Interviewer: The target is nitrogen regulatory protein P-II from Fusobacteriaceae: MEEYKLLRIICDSSLEDELVGILAGEGIEEYTIFPSLKGSWEKTKKHLDNHVWPGTDSIIFTVLEKNRCEKIIEKFKMKKESMDYYITFKILVTSVDLYLK

The starting binder is a nanobody: QVQLQESGGGLVQAGDSLRLSCAASGRTSSIIIMGWFRQAPGKEREFVAGIEAKNGITHYADFVKGRFTISRDNVKNTVYLQMNSLKPEDTAVYYCAARVFERVGGKLTFENYWGQGTQVTVSS

How does it sit?

Designer: With each chain numbered sequentially, the binder's framework and CDR residues surround target His51 and Trp53. CDR2 hydrogen-bonds to target Thr56 and forms salt bridges with Glu16 and Asp17, while CDR3 lies along target residues 81 to 87. All structures and binding effects here are computed, with no experimental test.

Interviewer: What do F101T and N112F do in CDR3?

Designer: Predicted affinity decreases. Originally, Phe101 rests against target Ser14 and Leu15, and Asn112 hydrogen-bonds to target Trp53. The variant has no reliable pose, so the cause is unclear.

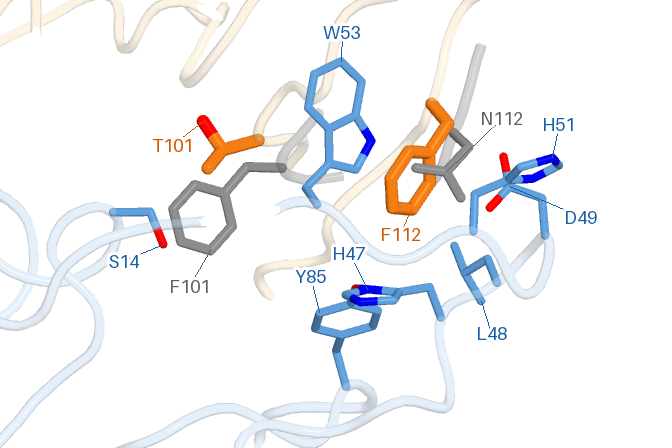
F101T and N112F near target Ser14 and Trp53, with old side chains gray, new ones orange and target residues blue. Only one of the repeated predictions is pictured each time, with dashes for its possible hydrogen bonds; the discussion ignores those that don't recur across predictions.

Interviewer: And L108E, also in CDR3?

Designer: Predicted affinity holds steady. Glutamate keeps leucine's backbone bond to target Ser82 and adds a salt bridge to Lys79, but approaches the like-charged Glu18. Attraction and repulsion may cancel.

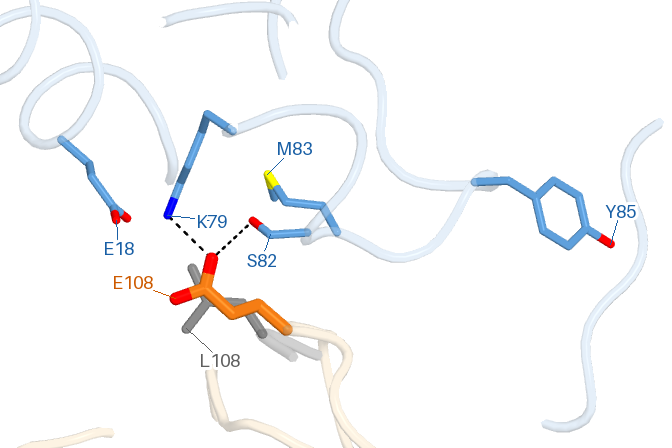
L108E with target Glu18, Lys79 and Ser82.

Interviewer: What about L108R with T109V?

Designer: Again, predicted affinity hardly moves. Arginine pairs with target Glu18, and valine meets target Asp84 more closely than threonine does. Position 108 seems to tolerate either charge, perhaps because its backbone does the anchoring.

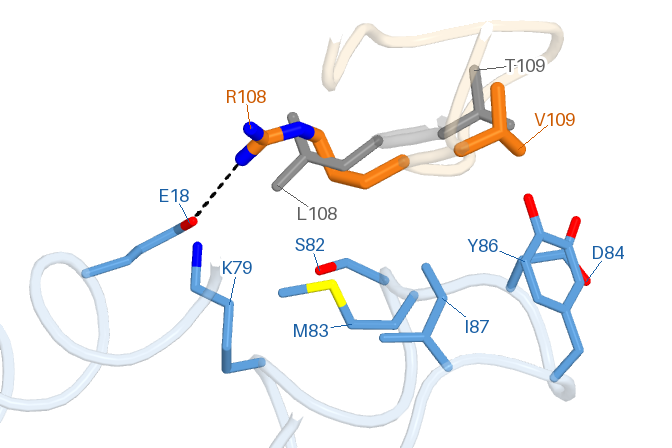
L108R and T109V with target Glu18, Ser82 and Asp84.

Interviewer: Suppose L108R comes with I57R in CDR2?

Designer: That decreases predicted affinity, and the pose is uncertain. The original Ile57 only grazes target Ser36 and Thr56. Since Arg108 is tolerated in the previous step, suspicion falls on Arg57.

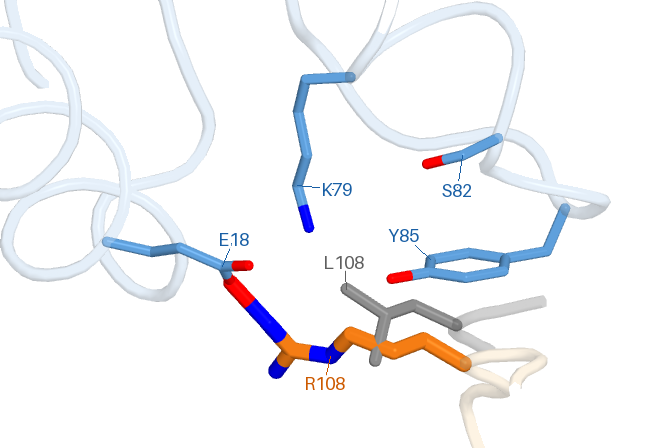
L108R with target Glu18, Lys79 and Ser82.

Interviewer: How do V100A and R103Y fare in CDR3?

Designer: Predicted affinity increases, making this the incumbent, the design that later steps build on. Neither original residue has a stable target contact, nor does the alanine, but Tyr103 hydrogen-bonds to target Glu18. That bond may help, though the mutations aren't separated.

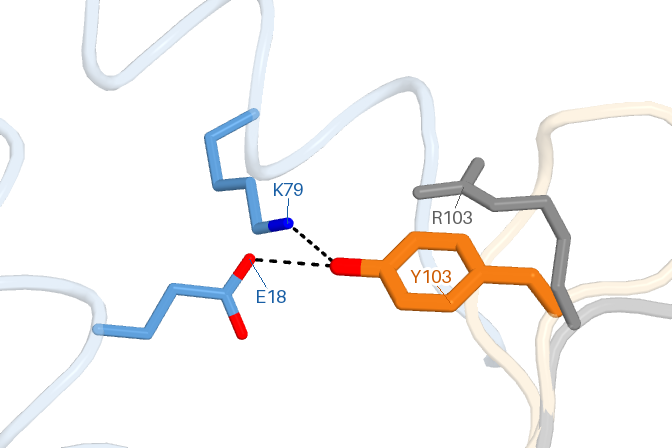
R103Y with target Glu18 and Lys79.

Interviewer: Then Y103R with F110Q, further along CDR3?

Designer: There is no clear change in predicted affinity. Arg103 loses the bond to target Glu18 and nears the positive Lys79, while position 110 trades target Ile87 for Tyr85. This cautions against calling Tyr103 essential.

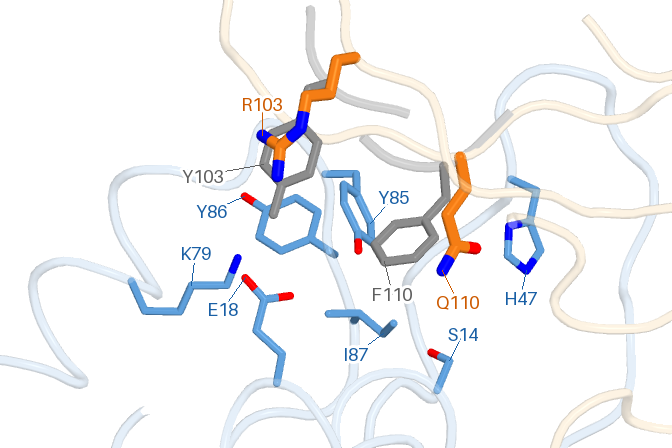
Y103R and F110Q with target Glu18, Lys79, Tyr85 and Ile87.

Interviewer: What about I57V and N112D?

Designer: The pair increases predicted affinity and is carried forward. The smaller valine eases away from target Ser36 and Thr56. Asp112 keeps the hydrogen bond to target Trp53 but loses one to Asp49, now a like-charged neighbor. A new salt bridge from binder Arg99 to that Asp49 may compensate.

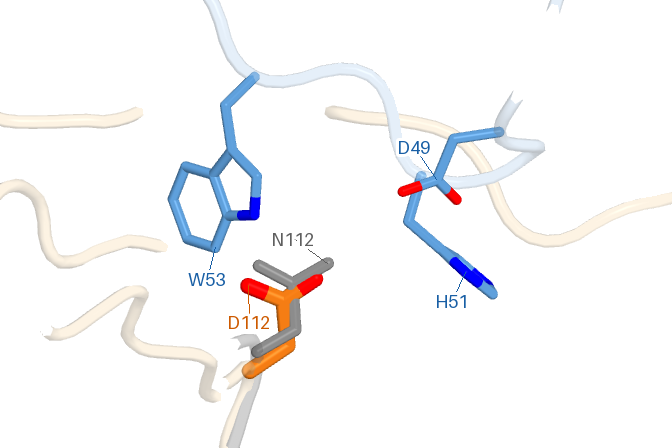
N112D with target Asp49, His51 and Trp53.

Interviewer: And F101L alone?

Designer: Predicted affinity increases, giving a new incumbent. Phe101 has no consistent contact by this stage, whereas leucine settles against target Ser14. A smaller hydrophobic side chain may fit better, even though binder Arg99 loses its salt bridge.

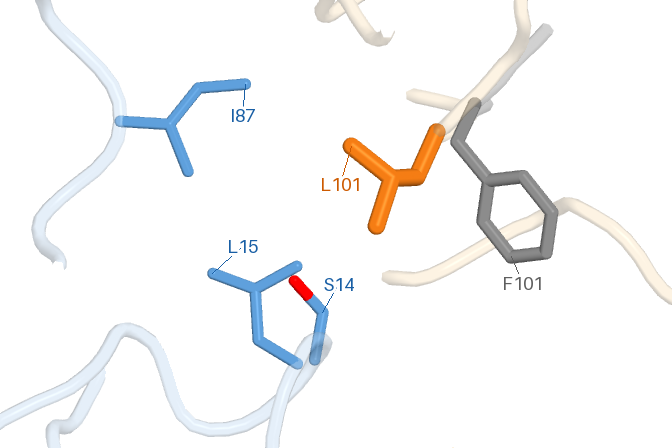
F101L with target Ser14, Leu15 and Ile87.

Interviewer: What does T109S do?

Designer: It leaves predicted affinity about level. Both side chains merely brush target Asp84 and Ile87, so threonine's methyl group seems to matter little.

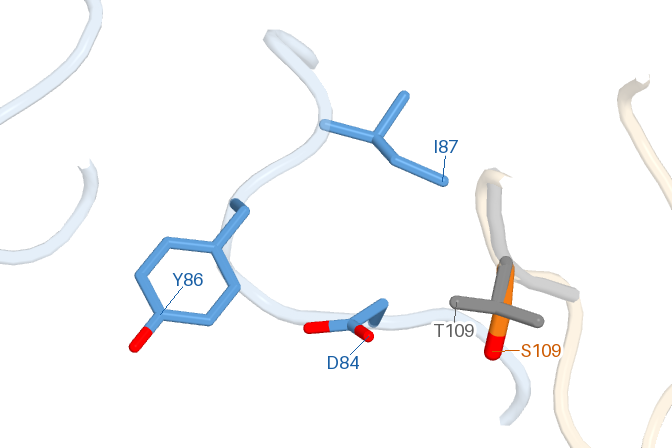
T109S with target Asp84, Tyr86 and Ile87.

Interviewer: How about H59L in CDR2 with R99L in CDR3?

Designer: Predicted affinity decreases sharply. Leu59 keeps histidine's contact with target Pro54 but loses Gly55, and Leu99, like arginine, lies against target Trp53. Arginine can offer an aromatic ring a cation–pi attraction that leucine cannot, but either mutation could be responsible.

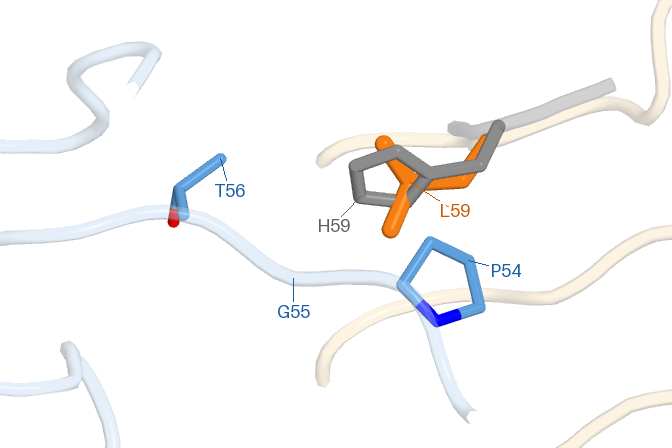
H59L with target Pro54, Gly55 and Thr56.

Interviewer: And I32T in CDR1 with L108F?

Designer: Together they increase predicted affinity, and both stay. Thr32 retains the contact with target Ser14. Phe108 keeps the backbone bonds to target Ser82 and Asp84 and covers Ser82 as well as Met83. Broader packing could explain the gain, as could a polar threonine beside serine.

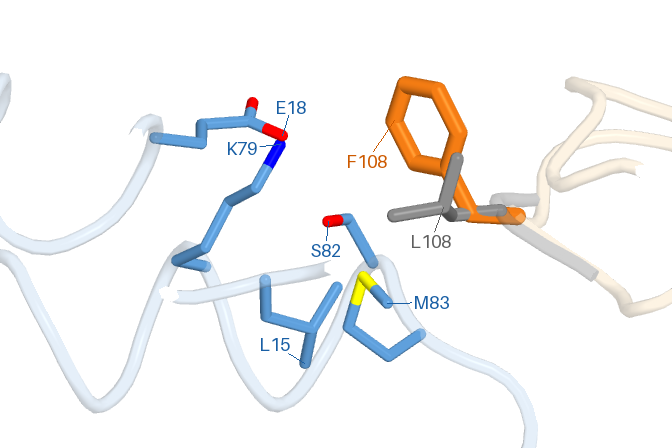
L108F with target Lys79, Ser82 and Met83.

Interviewer: What happens with A97M and F108N, both in CDR3?

Designer: A decrease in predicted affinity follows. Asparagine keeps the backbone bonds and adds hydrogen bonds to target Ser82, which may not make up for the ring. Methionine, like alanine, touches target Trp53 and might crowd it.

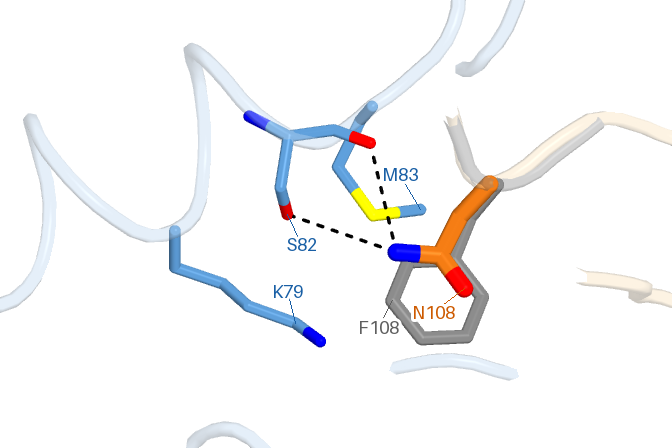
F108N with target Lys79, Ser82 and Met83.

Interviewer: And G35F in CDR1 with E52T in CDR2?

Designer: Predicted affinity decreases steeply, with no dependable pose. In the incumbent, Gly35 skims target Trp53, and Glu52 hydrogen-bonds to the backbone and side chain of target Thr56. Phenylalanine may lack room, and threonine may lack reach.

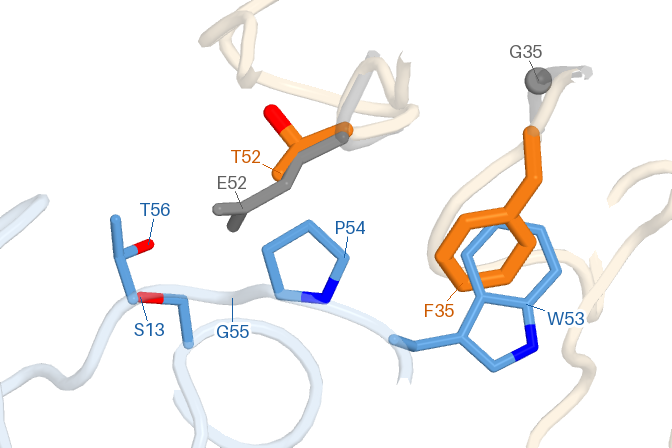
G35F and E52T, laid onto the earlier design's pose, with target Trp53 and Thr56.

Interviewer: What about L101R?

Designer: It decreases predicted affinity. Leucine by now leans on target Met83, while arginine gives that up and scarcely reaches Ser14. A charge seems ill suited to this partly hydrophobic patch.

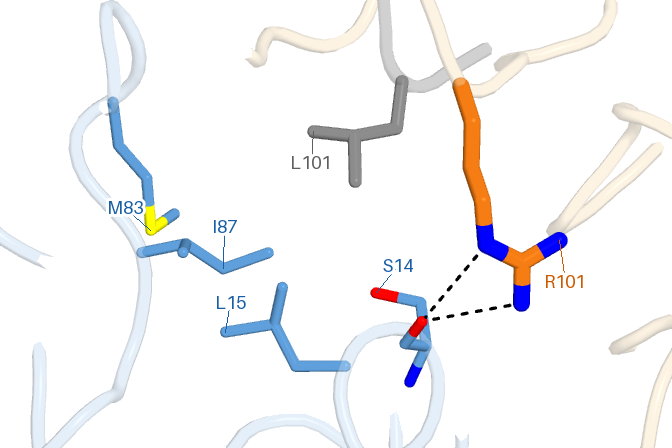
L101R with target Ser14, Leu15 and Met83.

Interviewer: And T109S combined with F110L?

Designer: Predicted affinity decreases. Ser109 loses threonine's contact with target Asp84. Phe110 now nestles against target Asp12, Tyr86 and Ile87, with a backbone bond to Tyr86, whereas leucine meets only Tyr85. T109S alone is neutral in an earlier design, so the lost ring is the likelier cause.

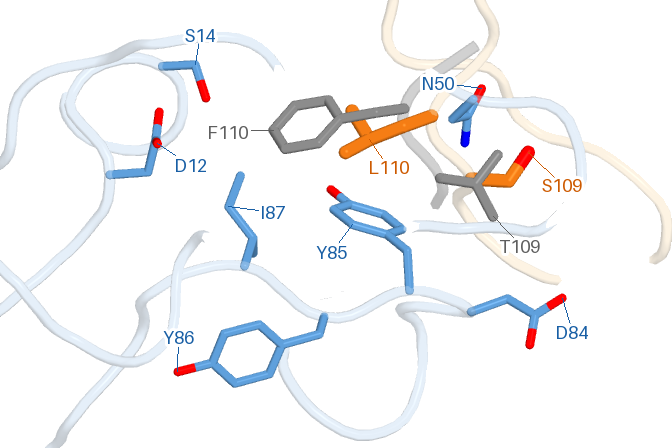
T109S and F110L with target Asp12, Asp84, Tyr85 and Tyr86.

Interviewer: How do T32S and F110K fare?

Designer: The decrease in predicted affinity is large. Ser32 loosens the contact with target Ser14. Lys110 reaches target Asp49 for a salt bridge but leaves phenylalanine's site, and binder Asp112 loses its bond to target Trp53. The new charge pair apparently cannot repay those losses.

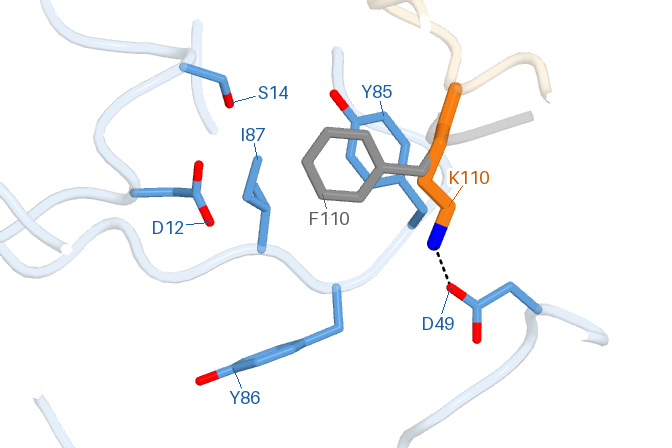
F110K with target Asp12, Asp49, Tyr85 and Tyr86.

Interviewer: What does E52Y do alone?

Designer: It greatly decreases predicted affinity. Tyrosine still hydrogen-bonds to target Thr56, but loses the bond to its backbone and lies against Ser13 and Ser14. Binder Lys54 also loses its salt bridge to target Glu16, suggesting that the ring displaces CDR2.

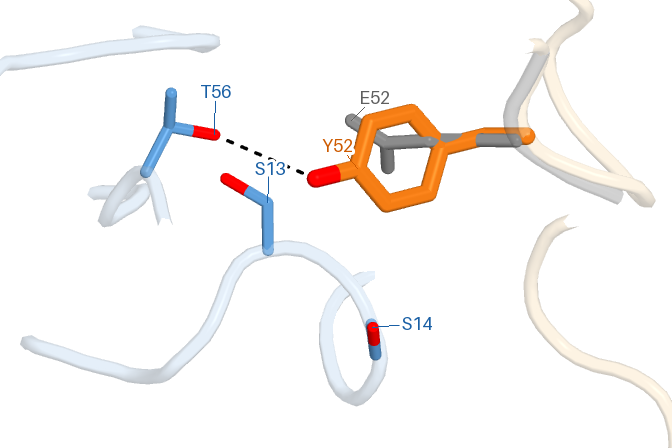
E52Y with target Ser13, Ser14 and Thr56, the old binder laid onto the new pose.

Interviewer: And M34D in CDR1 with F108G?

Designer: Predicted affinity decreases substantially. Gly108 loses the packing and the backbone bonds to target Ser82 and Asp84, bonding to Lys79 instead. Position 34 hardly touches the target either way, though aspartate there could disturb the nanobody's core.

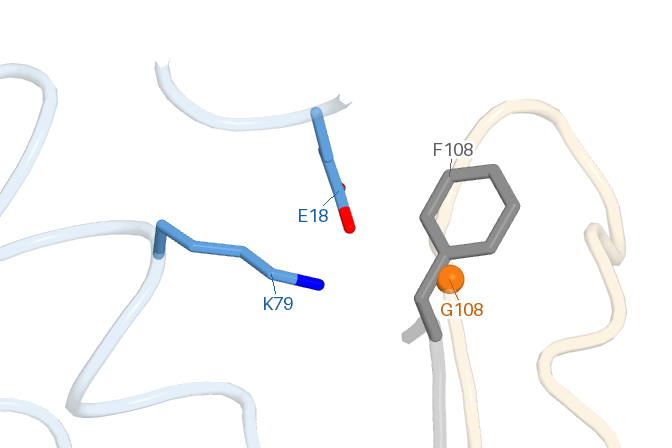
F108G with target Glu18 and Lys79, the old binder laid onto the new pose.

Interviewer: Which design comes out best?

Designer: The one carrying I32T, I57V, V100A, F101L, R103Y, L108F and N112D. Its predicted affinity is far above the start's, and its modeled interface is confident.

Its sequence is: QVQLQESGGGLVQAGDSLRLSCAASGRTSSITIMGWFRQAPGKEREFVAGIEAKNGVTHYADFVKGRFTISRDNVKNTVYLQMNSLKPEDTAVYYCAARALEYVGGKFTFEDYWGQGTQVTVSS

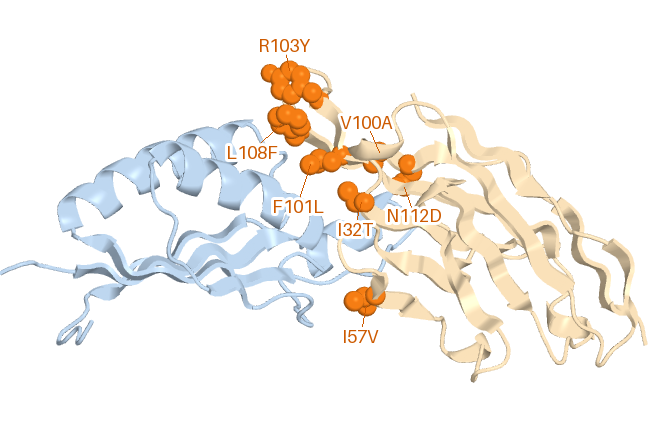
The final complex, target pale blue and binder pale orange, with side chains that differ from the start as orange spheres.

Interviewer: So what does this target want?

Designer: The predictions favor keeping target Trp53 surrounded by binder Ile33, Phe37, Phe47, Ala97 and Arg99, with a hydrogen bond from position 112. In CDR2, they favor Glu52 bonding to target Thr56, Lys54 facing the acidic Glu16 and Asp17, and His59 against target Pro54 and Gly55.

In CDR3, they favor leucine at 101 and backbone bonds from 108 to target Ser82 and Asp84. Phenylalanine looks suitable at 108 and 110, although the evidence comes from paired mutations, and glutamine at 110 is tolerated in an earlier design.

The clearest things to avoid are tyrosine at 52 and arginine at 101. Bulk at 35 or 97 and glycine at 108 are suspect too, and a new salt bridge alone is no assurance of higher predicted affinity.